A tryptophan on one of the target's β-strands marks this binding site, alongside a patch of aliphatic side chains bordered by aspartate-rich loops. The target was a phosphodiester glycosidase domain-containing protein from Catenulisporales, possibly a single domain of it, and the binder was a 94-residue minibinder. All structures and binding effects reported here were predicted by computation rather than measured.

Target sequence: MTNTGTGWRLSDADDAGVGYDGEQARRLIGSRFAWATAETWFAADDGRRLGVVTNGARAMVILVNGDDDPGEHLAAFGAEGESCGYILANGQSDTYADRDTVPLDTAGRAVAHLIDHGTWPDDVGVIADRGDPT

Starting binder sequence: MEEEKLSSPIRLYLKHLFNRTFGGNLKALKKALKLLENDEEFEEFLSKIMKIKDEKTKNFFKDRKELFLKFLENYIKVQEKIYEEIEKEKKKKQ

The predicted pose of the binder on its target:
Amino acid sequence: MTNTGTGWRLSDADDAGVGYDGEQARRLIGSRFAWATAETWFAADDGRRLGVVTNGARAMVILVNGDDDPGEHLAAFGAEGESCGYILANGQSDTYADRDTVPLDTAGRAVAHLIDHGTWPDDVGVIADRGDPT
Amino acid sequence: MEEEKLSSPIRLYLKHLFNRTFGGNLKALKKALKLLENDEEFEEFLSKIMKIKDEKTKNFFKDRKELFLKFLENYIKVQEKIYEEIEKEKKKKQ
Repeated sequence: MTNTGTGWRLSDADDAGVGYDGEQARRLIGSRFAWATAETWFAADDGRRLGVVTNGARAMVILVNGDDDPGEHLAAFGAEGESCGYILANGQSDTYADRDTVPLDTAGRAVAHLIDHGTWPDDVGVIADRGDPT
Repeated sequence: MEEEKLSSPIRLYLKHLFNRTFGGNLKALKKALKLLENDEEFEEFLSKIMKIKDEKTKNFFKDRKELFLKFLENYIKVQEKIYEEIEKEKKKKQ
């Protein structure tokens, strides 16, 4: 057994510090909508943070680089419109463009891949959050 | 022209960072907001309060200072409403 070095931990207030592998993270993300909040954050030993907010059907997935860089988010090429019902930890409801989110199953798979392998899967879109301001 | 605003991922990033940095200390944040129109105070806020170290990221927000401050002001209003609702619920349970 070599699952000692993902370096990712849950950073939500209730369970901060609990280590997660990809399957555990995928399972947690898939179950969050049954709760009062649908916002999940993980922190890596190297300072990166991974945020997931779901509305039960889709998820906004952002990867924040170390100390200082907003990083990137997952994208659904070609998706049009927007969806609501993204409930943050404080109870706030957000609306996001569908192109800036992915289906929930895709989010779970992609997050698991990132945690276990350090990269996004080849088949998901990724947009840098500050690299193209125009 | 469409109203320019920070993207949804940036807004989520900032909400998370503000929540972790300030928690429930909205009085201090309101006082800081009044000072942030000054460019030197804004730079200090990004670097020392928000702890943003990457120069490209600081420049990104400095270039969008007006949008940042508008977002921060709205964040404070939303947080005040949420905290008021929480206090009302606590009183009902007592």

In the starting model, binder helix 1 lay across the strands, with Pro9 against target Met60 and His73, Leu12 against Val53 and Ile62, Tyr13 against Val64 and Pro70, and His16 against the tryptophan, Trp41. Binder Lys15 formed a salt bridge with target Asp94, while helix 4 reached the target loops at Pro70, Arg130 and Asn90. Each round mutated the binder, working from the best design so far.

Round 1 introduced P9S/F60I, and predicted binding weakened relative to the starting design. Binder Ser9 gave up the proline's contacts with target Met60 and His73, instead touching Ile62 and hydrogen bonding to Asp129. In helix 4, Ile60 met target Pro70, whereas the phenylalanine had lain against Arg130. The binder shifted, and the new hydrogen bond apparently did not compensate for the disturbed packing. The pair was discarded.

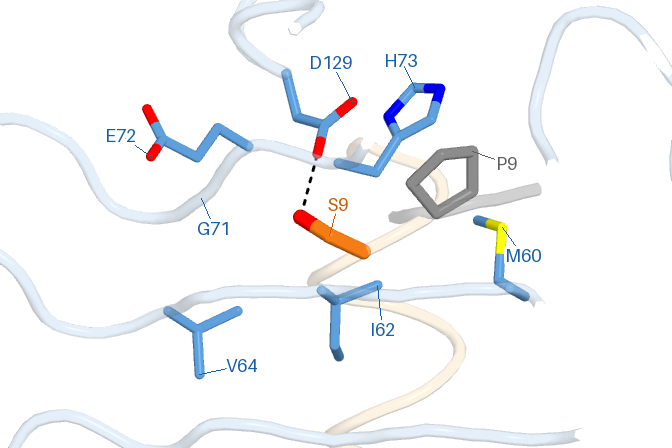
P9S near target Met60, His73 and Asp129, with the old side chain gray, the new one orange and target residues blue. The close-ups each come from a single predicted structure, whose polar contacts are dashed; only those that persist from model to model count as bonds in the text.

In round 2, under V78T/Q79N, the modelled interface became stronger. In binder helix 4, Thr78 settled against target Gln92, which valine had only grazed, while Asn79 remained as marginal to Asn90 as glutamine had been. Binder Pro9 also gained contact with target Asp100. A small polar side chain may suit the amide of Gln92, although neither mutation was tested alone. Both were carried forward.

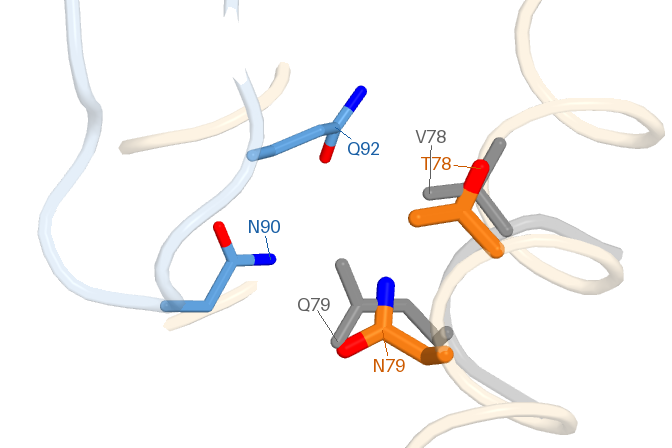
V78T/Q79N beside target Asn90 and Gln92.

With P9A/Y13K in round 3, the binder was predicted to bind far more loosely. Of the proline's target contacts, Ala9 retained only His73. Binder Lys13 formed a salt bridge with target Asp129 and a hydrogen bond to the Pro70 backbone, but lost the tyrosine's bond to the Asp68 backbone. The salt bridge from binder Arg20 to target Asp68 also disappeared. Two rings probably fitted this largely nonpolar surface better than a methyl group and a flexible, charged chain, and both were restored.

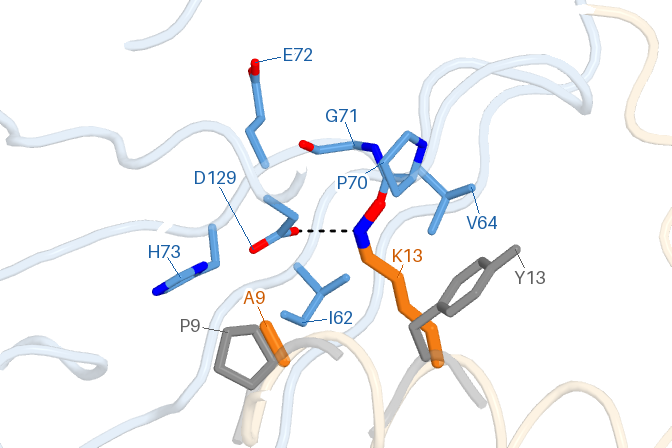
P9A/Y13K near target Ile62, Val64, Pro70, His73 and Asp129.

With L17Y/I82V in round 4, the binder ranked below the best design so far in predicted binding. Binder Leu17 had rested against target Asp68, and Ile82 against Asn90; neither replacement held a steady contact. The Arg20 salt bridge to target Asp68 was lost too. Tyrosine may have been too bulky and valine too short, and neither was kept.

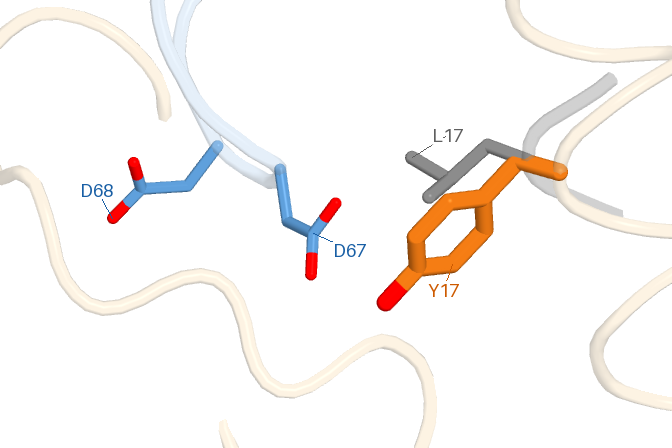
L17Y beside target Asp67 and Asp68.

Round 5 tested R20W/D54E, which was computed to be detrimental. Binder Arg20 had lain against target Arg49 while pairing with Asp68, but tryptophan only brushed target Ser11. In the binder loop, Glu54 scarcely reached target Asp67, whereas aspartate had touched Asp69 and paired with Arg130. Losing these salt bridges plausibly outweighed any relief from neighboring like charges, and the pair was dropped.

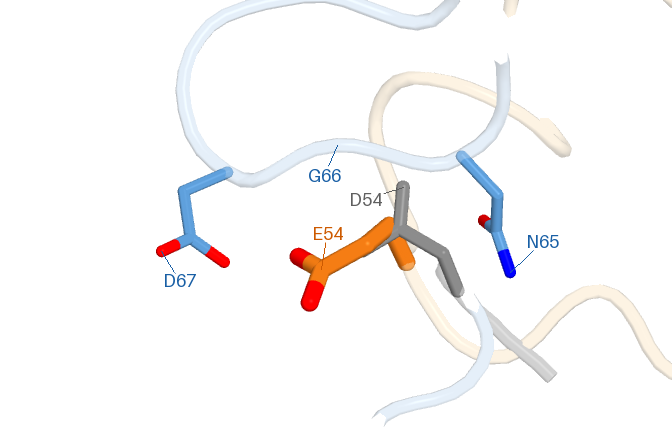
D54E near target Asn65, Gly66 and Asp67, with the old binder laid onto the new pose.

In round 6, S8D/K56R improved predicted binding. Binder Asp8 kept the serine's contact with target Tyr96 but sat near the like-charged Asp100. Binder Arg56 likewise approached target Arg130, which lysine had hardly touched. These contacts did not explain the gain. Aspartate can stabilize the start of a helix and arginines can stack, but both ideas remained conjecture. The two mutations were adopted.

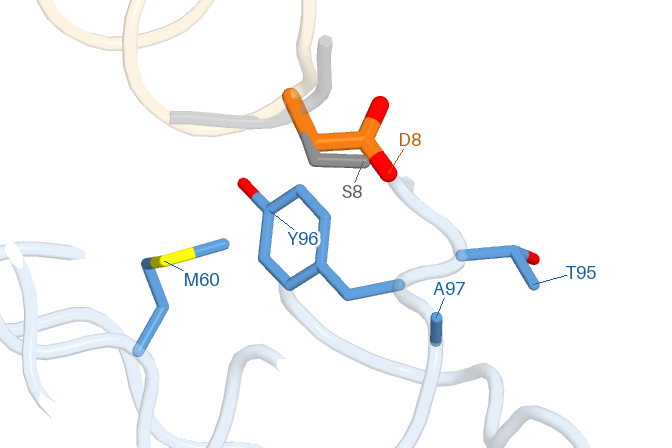
S8D near target Met60, Thr95, Tyr96 and Ala97.

Under E3P in round 7, the modelled interface became neither appreciably stronger nor weaker. Neither glutamate nor proline made steady target contact from this loop near the binder's N-terminus, which probably explained the indifference. Glutamate was retained.

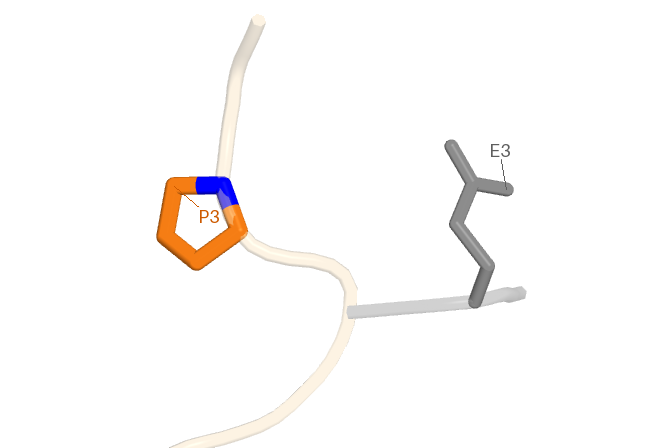
E3P, with the old binder laid onto the new pose and no target residue close enough to be drawn.

Once R56N/T57G was introduced in round 8, the binder was expected to bind far more loosely. Binder Thr57 had touched target Pro70 and hydrogen bonded to Arg130, but neither Gly57 nor Asn56 engaged the target. The binder shifted: its Asn19 reached target Asn90, while its Ile10 left Pro70 and Asp129. Glycine offers no side chain and tends to loosen helices, so this end of helix 4 may have lost its footing. The pair was rejected.

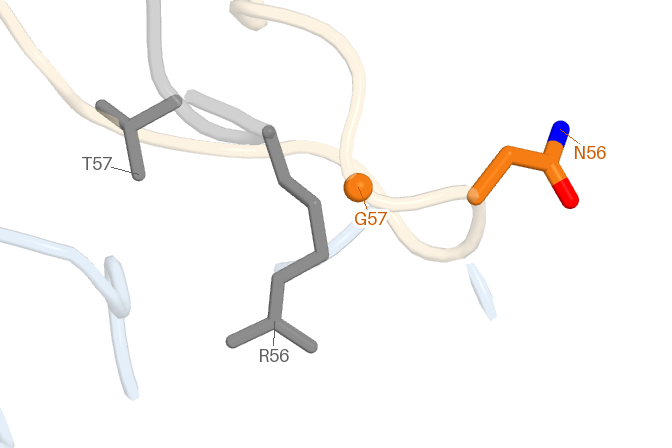
R56N/T57G, with the old binder laid onto the new pose and no target residue close enough to be drawn.

With I86R in round 9, the binder ranked above the best design so far in predicted binding. Isoleucine had made no steady target contact from this position late in helix 4, whereas arginine hydrogen bonded to the backbone of target Asn90. As the only mutation, it accounted for the gain, probably because its long side chain carried a donor within reach of the loop. It was carried forward.

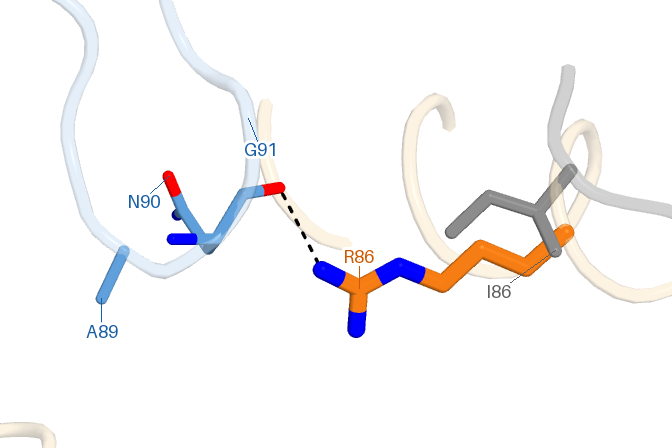
I86R beside target Ala89, Asn90 and Gly91.

Round 10 tested L12F/D54H, which proved unfavorable in the prediction. Binder Phe12 extended beyond the leucine's partners, target Val53 and Ile62, to Glu39, Trp41, Gly51, Met60 and Leu88. Binder His54 still touched target Asp69, now without charge repulsion. However, binder Leu17 left target Asp68, and Thr57 lost its hydrogen bond to target Arg130. The larger ring may have gained local contact at the expense of the fit elsewhere. Neither mutation was kept.

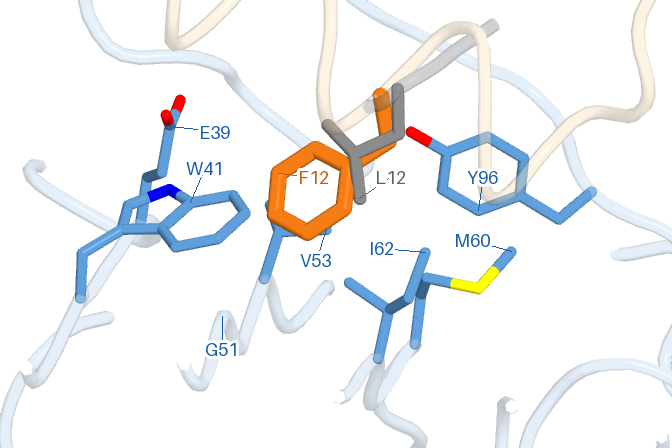
L12F among target Glu39, Trp41, Val53, Met60 and Ile62.

In round 11, F18L/N19H weakened predicted binding. Binder position 18 had no steady target contact with either side chain, while His19 added one with target Asn90. Binder Arg20 lost contact with target Arg49, but these changes gave no clear reason for the decline; Phe18 may have supported the binder's own fold. The pair was set aside.

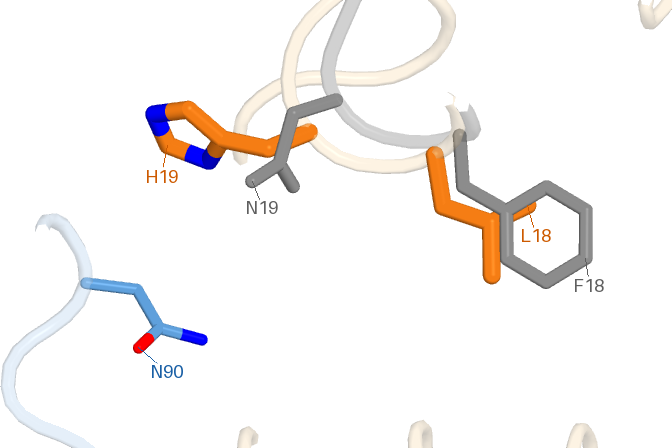
F18L/N19H near target Asn90.

Under Y13W/D63K in round 12, the modelled interface became weaker. Binder Trp13 kept only target Val64, giving up Pro70 and the hydrogen bond to the Asp68 backbone. Binder position 63 stayed out of steady contact before and after. The indole seemed unable to reproduce the tyrosine's fit, although the charge reversal could have contributed. Both were discarded.

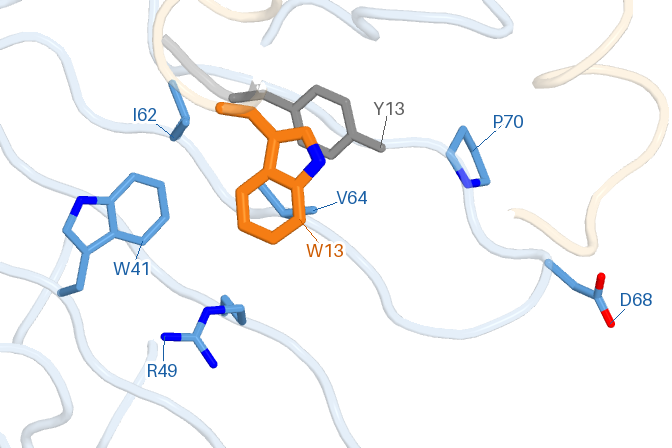
Y13W near target Trp41, Val64, Asp68 and Pro70.

With F60Y/F61M in round 13, the binder was predicted to bind far more loosely. Binder Tyr60 still lay against target Arg130, but Met61 lost the phenylalanine's contact with Pro70. In helix 1, Leu17 and Arg20 also slipped from target Asp68 and Arg49, respectively. Aromatic rings sit well against proline, so removing Phe61 offered one explanation, though the added hydroxyl could not be excluded. Both phenylalanines were retained.

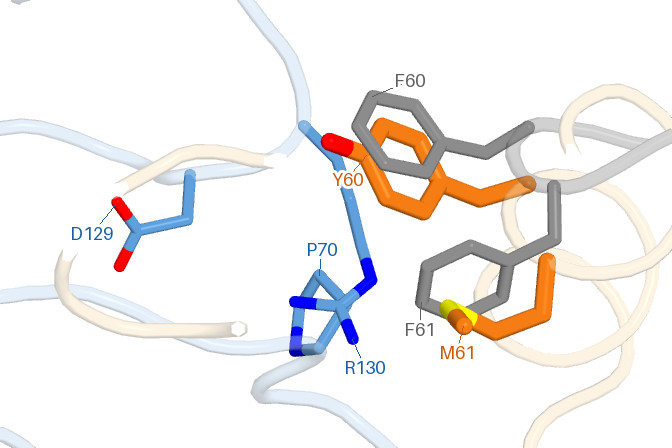
F60Y/F61M beside target Pro70, Asp129 and Arg130.

With R20N/R56L in round 14, the binder fell below the best design so far in predicted binding. Binder Asn20, short and neutral, lost both the salt bridge to target Asp68 and the contact with Arg49, while Leu56 only grazed Arg130. As in round 5, removing like-charge neighbors brought no net benefit, perhaps because a salt bridge went with them. The arginines stayed.

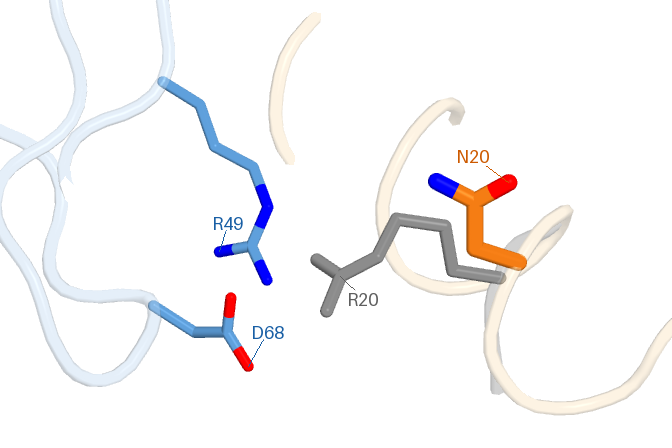
R20N between target Arg49 and Asp68.

Round 15 tested Y13F/R56K, which was computed to be detrimental. Binder Phe13 preserved contact with target Val64, Asp68 and Pro70 but lacked the hydroxyl needed to bond to the Asp68 backbone. Binder Lys56 made only glancing contact with target Arg130. The missing hydrogen bond was a plausible cause, but the lysine also undid part of round 6. The pair was not adopted.

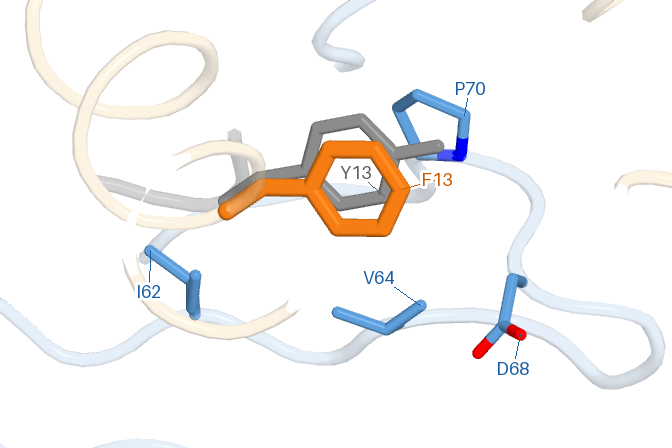
Y13F near target Ile62, Val64, Asp68 and Pro70.

In round 16, F60M/R86I greatly weakened predicted binding. Binder Met60 touched target Gly131 instead of Arg130, and binder Thr57 lost its hydrogen bond to that arginine. Binder Ile86 surrendered the bond to the target Asn90 backbone, reversing round 9. Losing the flat ring against Arg130 probably added to the cost, and both mutations were rejected.

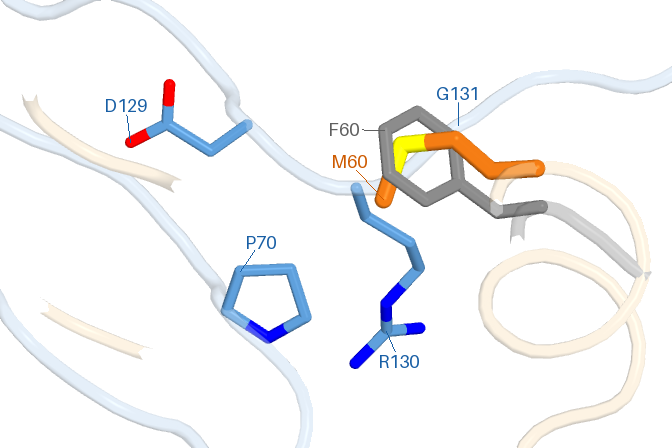
F60M near target Pro70, Asp129, Arg130 and Gly131.

The best design overall was that of round 9, carrying S8D/K56R/V78T/Q79N/I86R. It ranked far above the start in predicted binding, and its interface was modelled with confidence.

Final binder sequence: MEEEKLSDPIRLYLKHLFNRTFGGNLKALKKALKLLENDEEFEEFLSKIMKIKDERTKNFFKDRKELFLKFLENYIKTNEKIYEEREKEKKKKQ

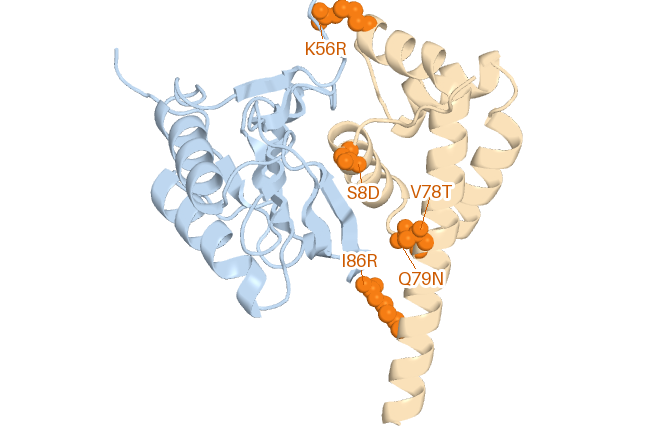
The final complex, with the target pale blue, the binder pale orange and side chains differing from the start as orange spheres.

For this target, the predictions favored closely fitting nonpolar side chains in binder helix 1: Pro9 against target Met60 and His73, Leu12 against Val53 and Ile62, and Leu17 beside Asp68. Tyr13 supplied both a ring for target Val64 and Pro70 and a hydroxyl for the Asp68 backbone, and Arg20 paired with the same aspartate. Binder Ile10, Lys15 and His16 also contacted the target but were never varied.

Around the target's Pro70 and Arg130, the predictions favored binder Thr57 as a small hydrogen-bonding residue, phenylalanines at 60 and 61, and Arg56, with Asp54 nearby. Near target Gln92 and Asn90, they favored a polar Thr78, the reach of Ile82 and a long donor at 86. Only Arg86 was shown to help on its own, so the other preferences rested on paired mutations. The predictions argued against enlarging positions 12, 13 or 17, shortening side chains that reached the target loops, and trading established polar contacts for extra packing or relief from like charges.